Researcher: What is the starting design, and how does it sit?

The target, a multi-ubiquitin domain-containing protein: MTEKHEHEHEHEHEHEHEHGKKLNHFFVDAKKYETAQTALTGAEIKAIAGVAANYQLFLEEEGDNPDKAIGDGEAVNLAERVKHFFAVPPATFGA

The starting 89-residue minibinder: SEEEEEEEEIKEEAKLKIAMAMRAMQKIEEMVEEGAGVGRIERFLRQLKEIAIELLELAKRSKKFRLDILNSLRMVLKFMRIIRRRLSQ

Computed backbone of the complex, before any changes:
Amino acid sequence: MTEKHEHEHEHEHEHEHEHGKKLNHFFVDAKKYETAQTALTGAEIKAIAGVAANYQLFLEEEGDNPDKAIGDGEAVNLAERVKHFFAVPPATFGA
Amino acid sequence: SEEEEEEEEIKEEAKLKIAMAMRAMQKIEEMVEEGAGVGRIERFLRQLKEIAIELLELAKRSKKFRLDILNSLRMVLKFMRIIRRRLSQ
């Protein structure tokens, strides 16, 4: 819990928690977005970022692990760490 | 029909695997540009190899989408060859 410096009291510390709702933020294609929700589905993440519904969303994993494909109905926790997503257009097959 | 449903399932799975390959190729290109170590890049090349194997199996199962899948597979294999050549220089 973060505190204020308005009068420099000896009983302080520092963060914005429920002075208003905590905002979680995430990135899609290197752009920042925010939500009050602790989890969003892949479809919700794409909608917030203005990404077409038929794009495939990927989550960049920690370390040297491959990016994870995120399904439209798959919930992703956004409160545990800042997450970076990338959206890839679908392949198009013949007629 | 059951055959049309199977072909649609193959198409959707292939599209997902191709998207995974495209994302991995983007990551590899970024790592090469940044001068990342060969070991890091090889991990993602192994992912691409696994995807290529899956695309080949999907192509074998599809009568309707075989050529589209094989074309994507060829692109992935060409990319891998180019990257491996660059890493050996």

Modeller: All structures and binding outcomes here are computed, with no experimental test behind them. The binder's first helix lies across the target's strand residues Gln56, Phe58, Phe86 and Val88. Its first and second helices meet an acidic target loop around Asp64 to Asp67, while the first and third helices and a binder loop surround target Phe93.

Researcher: With that as the parent sequence, what does alanine in place of Met20 do?

Modeller: Met20, in the first helix, rests against target Phe58. The variant is a far poorer predicted binder, with no reliable pose. Alanine is probably too short to cover the ring.

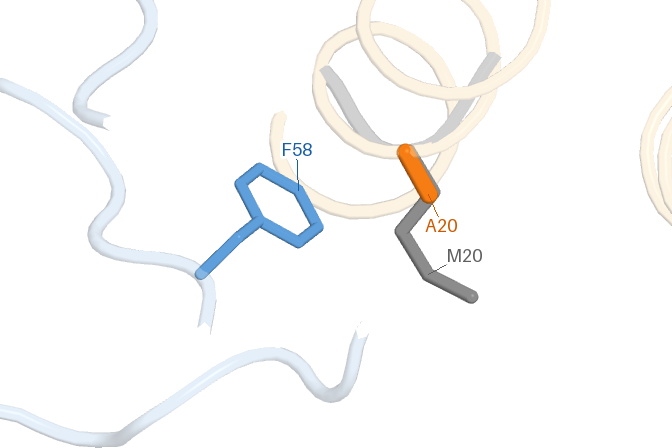
Alanine in place of Met20 near target Phe58, overlaid on the parent pose, with the old side chain gray, the new one orange and target residues blue. Here and below, any dashes link polar atoms that lie close in one sampled model; the text goes by what most predictions agree on, which may be fewer bonds.

Researcher: And tyrosine in place of Phe44?

Modeller: Phe44, in the second helix, touches target Asp64, Asn65 and Pro66. This gives a poorer predicted binder. Tyrosine keeps Pro66 and hydrogen-bonds to the Asn65 backbone, which may not repay the lost packing.

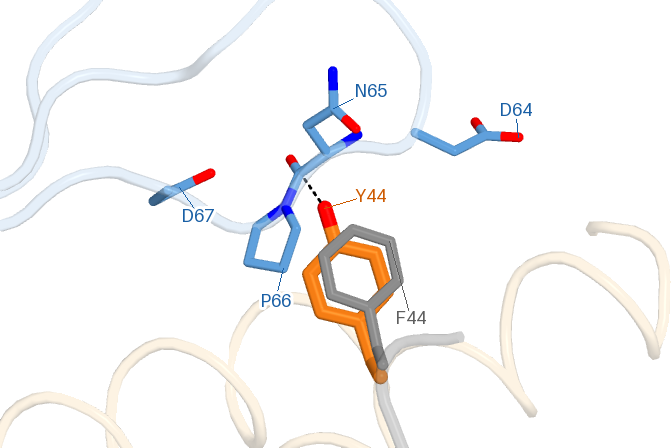
Tyrosine in place of Phe44, beside target Asp64 to Asp67.

Researcher: What about leucine in place of Met20 with asparagine in place of Arg40?

Modeller: Met20 covers target Phe58, and second-helix Arg40 forms a salt bridge with target Asp64. The result is a much poorer predicted binder that cannot be placed confidently. Altered shape, lost charge or both could be responsible.

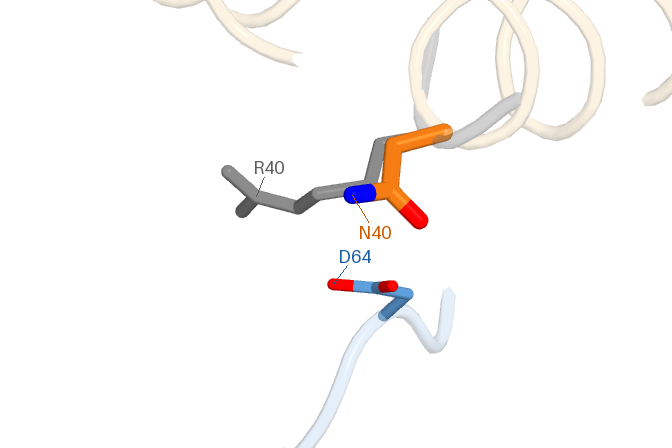
Asparagine in place of Arg40 near target Asp64, overlaid on the parent pose.

Researcher: Tyrosine in place of Arg23, with glutamate in place of Phe44?

Modeller: First-helix Arg23 lies against target Phe58 and Phe86 and pairs with Asp67; Phe44 meets the acidic loop. This is a far poorer predicted binder, lacking a dependable pose. Removing a positive charge and adding a negative one plausibly both suit that loop badly.

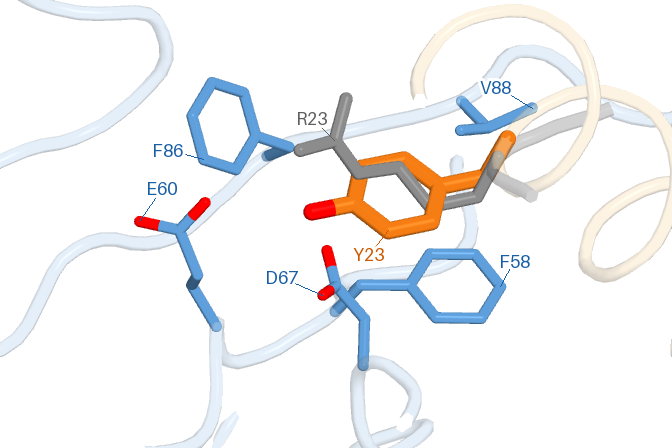
Tyrosine in place of Arg23 near target Phe58, Asp67 and Phe86, overlaid on the parent pose.

Researcher: How does tyrosine in place of Phe65 fare?

Modeller: Phe65, in a binder loop, contacts target Phe93. The variant is a better predicted binder and becomes the parent sequence. Tyrosine touches the same ring, so the contacts don't explain the gain.

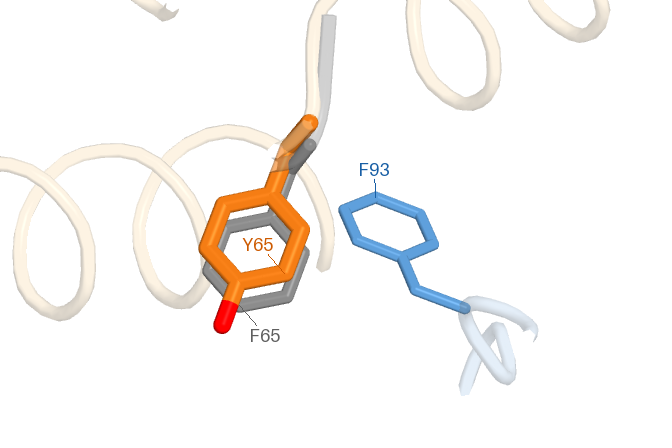
Tyrosine in place of Phe65, beside target Phe93.

Researcher: Aspartate in place of Met22, with leucine in place of Tyr65?

Modeller: First-helix Met22 sits against target Val88, and Tyr65 against target Phe93. The pair makes a much poorer predicted binder. Leucine still reaches Phe93, but aspartate only grazes Val88. A charge beside that hydrophobic residue may be costly, though neither substitution is isolated.

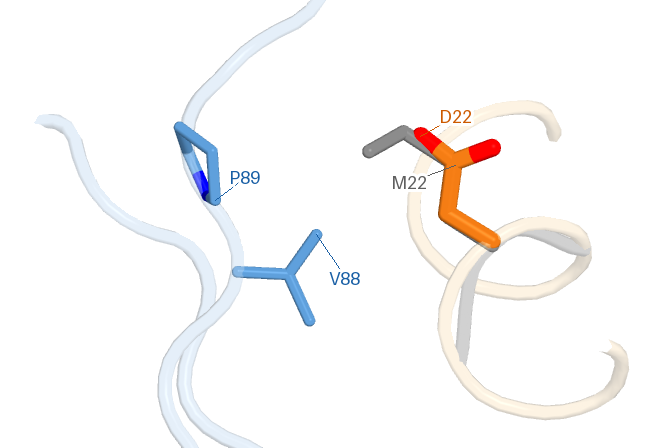
Aspartate in place of Met22, beside target Val88 and Pro89.

Researcher: Tyrosine in place of Lys11, with isoleucine in place of Met22?

Modeller: These first-helix positions touch target Phe93 and Val88 respectively. The trial yields a poorer predicted binder. Both contacts persist, but binder Lys15 loses target Ala91 and Phe93, suggesting disturbed packing nearby.

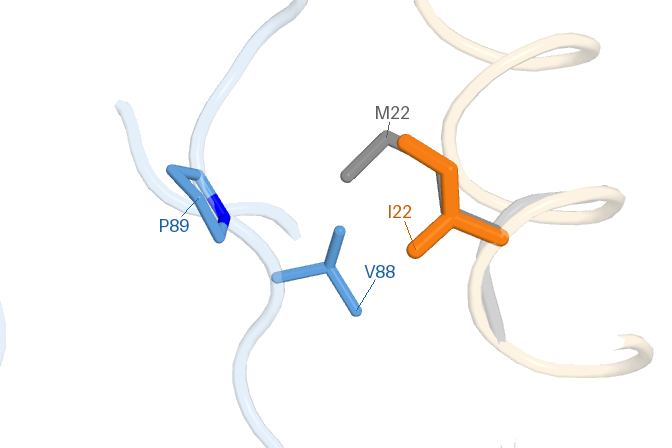
Isoleucine in place of Met22, beside target Val88 and Pro89.

Researcher: What about lysine in place of Arg43 and phenylalanine in place of Gln47?

Modeller: In the second helix, Arg43 forms a salt bridge with target Asp64 and Gln47 touches target Pro66. Together the substitutions give a better predicted binder, and both are carried forward. Lysine hydrogen-bonds to target Asn65 and the Asp64 backbone, phenylalanine lies against Pro66, and binder Lys27 gains packing against target Asp67. Aromatic rings often suit proline, but either substitution could account for the gain.

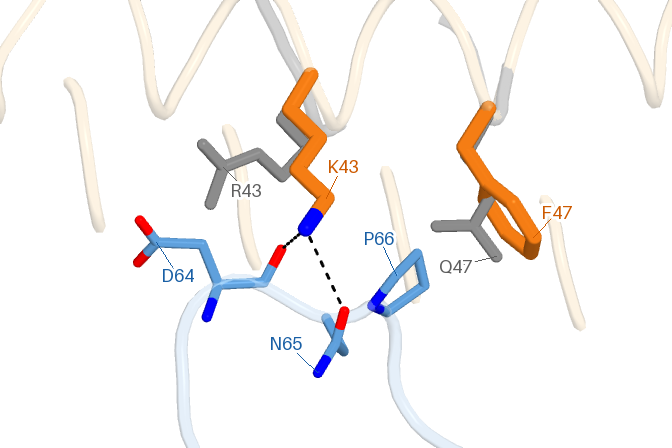
Lysine in place of Arg43 and phenylalanine in place of Gln47, beside target Asp64, Asn65 and Pro66.

Researcher: Lysine in place of Glu30, with leucine in place of Phe44?

Modeller: First-helix Glu30 has no lasting target contact, while Phe44 spans target Asp64 to Pro66. This is a better predicted binder and the new parent sequence. Lys30 makes no lasting contact either, and leucine touches Asp64 and Pro66. Binder Lys27 trades its salt bridge to target Glu60 and its packing against Asp67 for hydrogen bonds to the target backbone at Glu61, Gly63 and Asn65, while binder Arg40 eases off Asp64. The smaller leucine may let the loop settle differently.

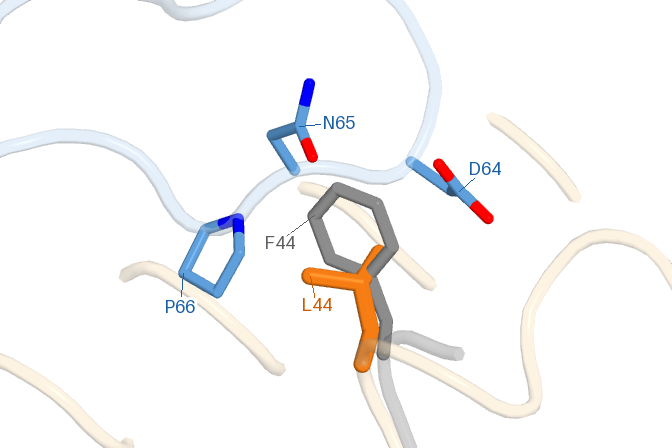
Leucine in place of Phe44, beside target Asp64, Asn65 and Pro66.

Researcher: And tyrosine in place of Lys27?

Modeller: Lys27, in the first helix, makes those backbone bonds and a salt bridge with target Asp67. Tyrosine produces a far poorer predicted binder, with no trustworthy placement. A neutral ring presumably cannot replace an ammonium group among the loop's oxygens.

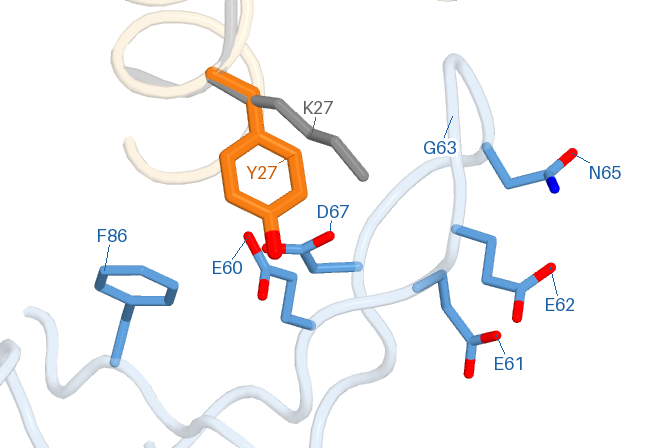
Tyrosine in place of Lys27 near target Glu61, Gly63, Asn65 and Asp67, overlaid on the parent pose.

Researcher: Leucine in place of Arg23, with histidine in place of Lys27?

Modeller: Both original residues pair with target Asp67, and Arg23 also touches target Phe58, Phe86 and Val88. The variant is a much poorer predicted binder whose pose is uncertain. Losing both salt bridges is a likely cause.

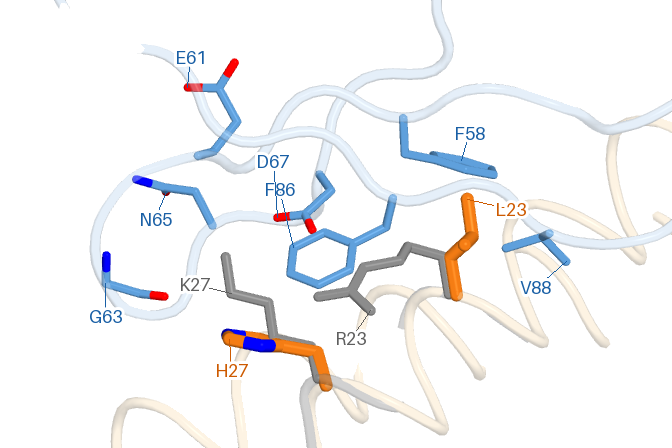
Leucine in place of Arg23 and histidine in place of Lys27 near target Phe58 and Asp67, overlaid on the parent pose.

Researcher: What does lysine in place of Arg23 do?

Modeller: Arg23 links the target's hydrophobic strand surface to its Asp67. Lysine makes a far poorer predicted binder. It keeps the salt bridge and both phenylalanine contacts, losing only target Val88. That hardly explains so large a drop; arginine's broad, flat end group may matter beyond its charge.

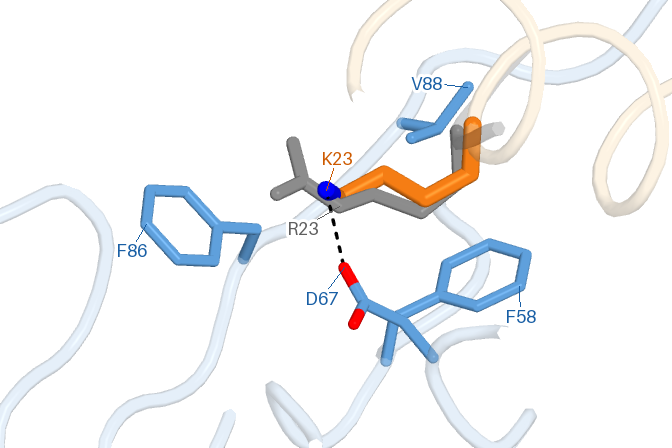
Lysine in place of Arg23, beside target Phe58, Asp67, Phe86 and Val88.

Researcher: Leucine in place of Arg23, with tyrosine in place of Leu44?

Modeller: Arg23 holds that same site, and Leu44 touches target Asp64 and Pro66. A much poorer predicted binder results. Leu23 keeps the packing without the salt bridge, Tyr44 only brushes the loop, and binder Lys27 swaps its backbone bonds for its earlier contacts. Both substitutions may loosen the hold on the loop.

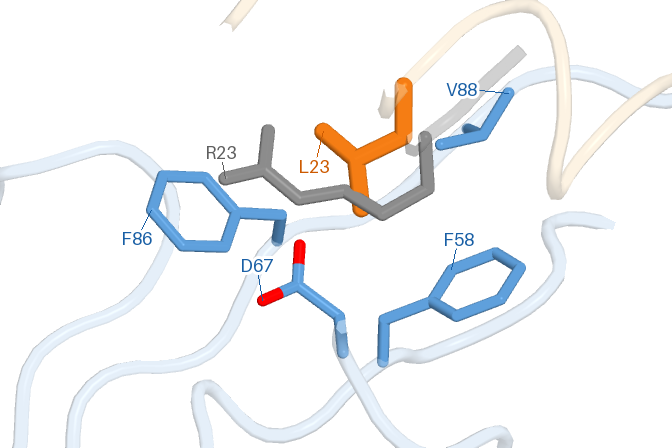
Leucine in place of Arg23, beside target Phe58, Asp67, Phe86 and Val88.

Researcher: How about threonine in place of Lys43?

Modeller: Lys43 touches target Asp64 and hydrogen-bonds to Asn65. Predicted binding is about the same, so the parent sequence stays. Threonine hydrogen-bonds to Asp64, perhaps an even exchange of polar contacts.

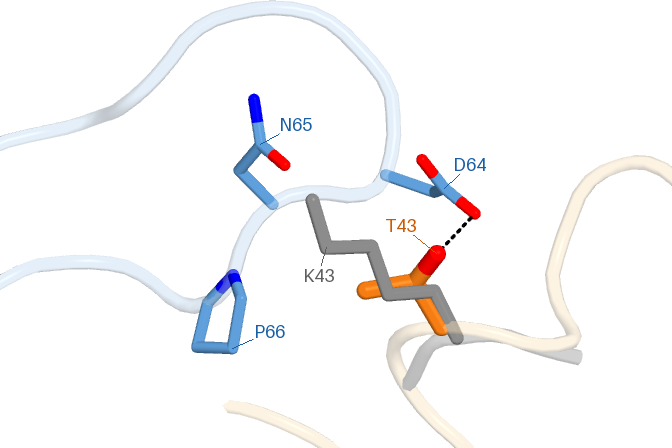
Threonine in place of Lys43, beside target Asp64, Asn65 and Pro66.

Researcher: Tryptophan in place of Tyr65?

Modeller: Tyr65 lies against target Phe93. The variant is a comparable predicted binder and is not kept. Tryptophan holds the same contact, suggesting room for a larger ring.

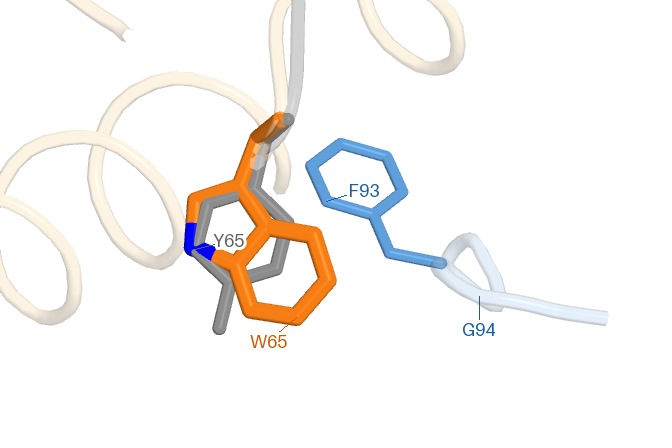
Tryptophan in place of Tyr65, beside target Phe93 and Gly94.

Researcher: Tyrosine in place of Arg40, with methionine in place of Phe47?

Modeller: Arg40 now scarcely reaches target Asp64, and Phe47 covers target Pro66. This trial gives a far poorer predicted binder. Tyrosine contacts Asp64 and bonds to the target's Asn65 backbone, and methionine retains Pro66, but binder Lys27 gives up its backbone bonds and, with Arg23, pairs with target Glu60. That rearrangement may outweigh the added contacts.

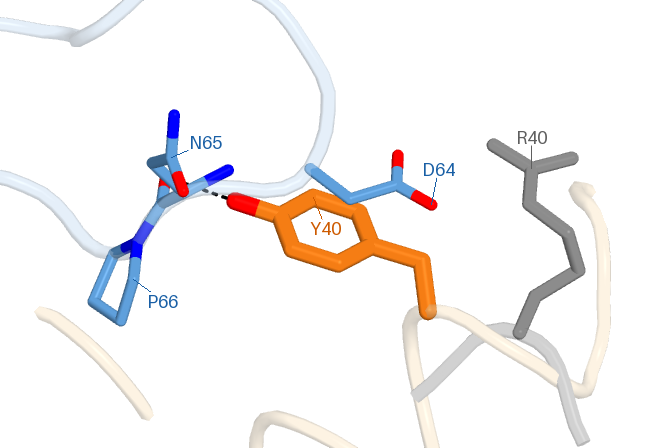
Tyrosine in place of Arg40, beside target Asp64, Asn65 and Pro66.

Researcher: Arginine in place of Glu9, with glutamate in place of Lys30?

Modeller: Neither first-helix residue touches the target consistently. Predicted binding is essentially unchanged, and the parent sequence stands. The replacements also lack steady contacts. This hints that Leu44 drove the earlier gain, though the substitution at position 9 clouds the comparison.

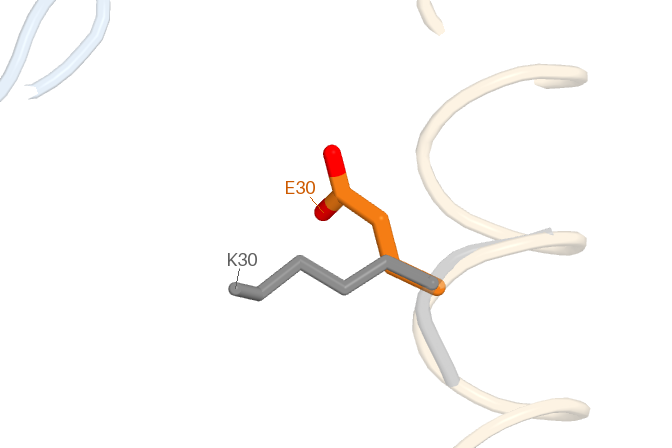
Glutamate in place of Lys30, with no target residue near enough to draw.

Researcher: Threonine in place of Lys27, with leucine in place of Asp68?

Modeller: Lys27 engages the acidic loop, while third-helix Asp68 touches target Phe93 and hydrogen-bonds to the Gly94 backbone. The pair is a much poorer predicted binder, without a convincing pose. Losing Lys27 might suffice, so the cost at position 68 is unclear.

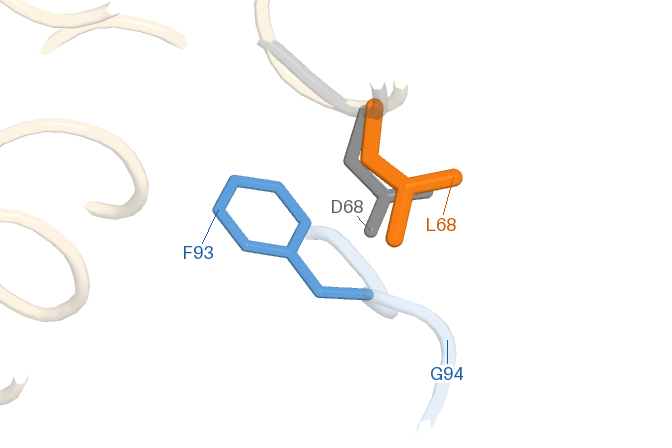
Leucine in place of Asp68 near target Phe93 and Gly94, overlaid on the parent pose.

Researcher: What about arginine in place of Lys15?

Modeller: First-helix Lys15 rests on target Ala91 and Phe93. The variant is a similar predicted binder and is not adopted. Arginine touches target Pro90 and Phe93 and bonds to the Ala91 backbone, so either long, basic side chain seems to serve.

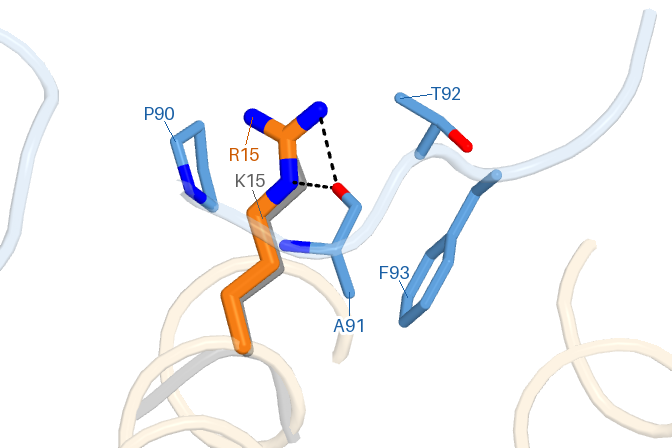
Arginine in place of Lys15, beside target Pro90 to Phe93.

Researcher: Which design comes out best?

Modeller: The one carrying Lys30, Lys43, Leu44, Phe47 and Tyr65, a far better predicted binder than the start, with a confidently modelled interface.

Its sequence: SEEEEEEEEIKEEAKLKIAMAMRAMQKIEKMVEEGAGVGRIEKLLRFLKEIAIELLELAKRSKKYRLDILNSLRMVLKFMRIIRRRLSQ

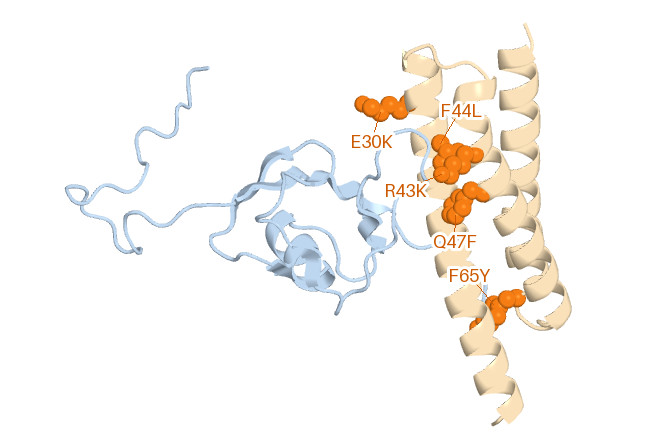
The whole final complex, with the target pale blue, the binder pale orange and side chains that differ from the start as orange spheres.

Researcher: What does this target want from a binder?

Modeller: The predictions favor a first helix with Met20 over target Phe58, Arg23 joining the strand surface to target Asp67, and Lys27 reaching into the acidic loop. Single substitutions at each are very costly, even lysine at 23. Hydrophobic packing from Met22 against target Val88 also looks useful, on paired evidence only.

Against target Pro66, they favor Leu44 and Phe47, with a hydrogen-bonding lysine or threonine at binder position 43. Around target Phe93, they favor tyrosine or tryptophan at binder position 65 and accept lysine or arginine at 15. They argue against tyrosine at 44, against removing the positive charges facing target Asp67 and, less certainly, against acidic side chains at binder positions 22 and 44.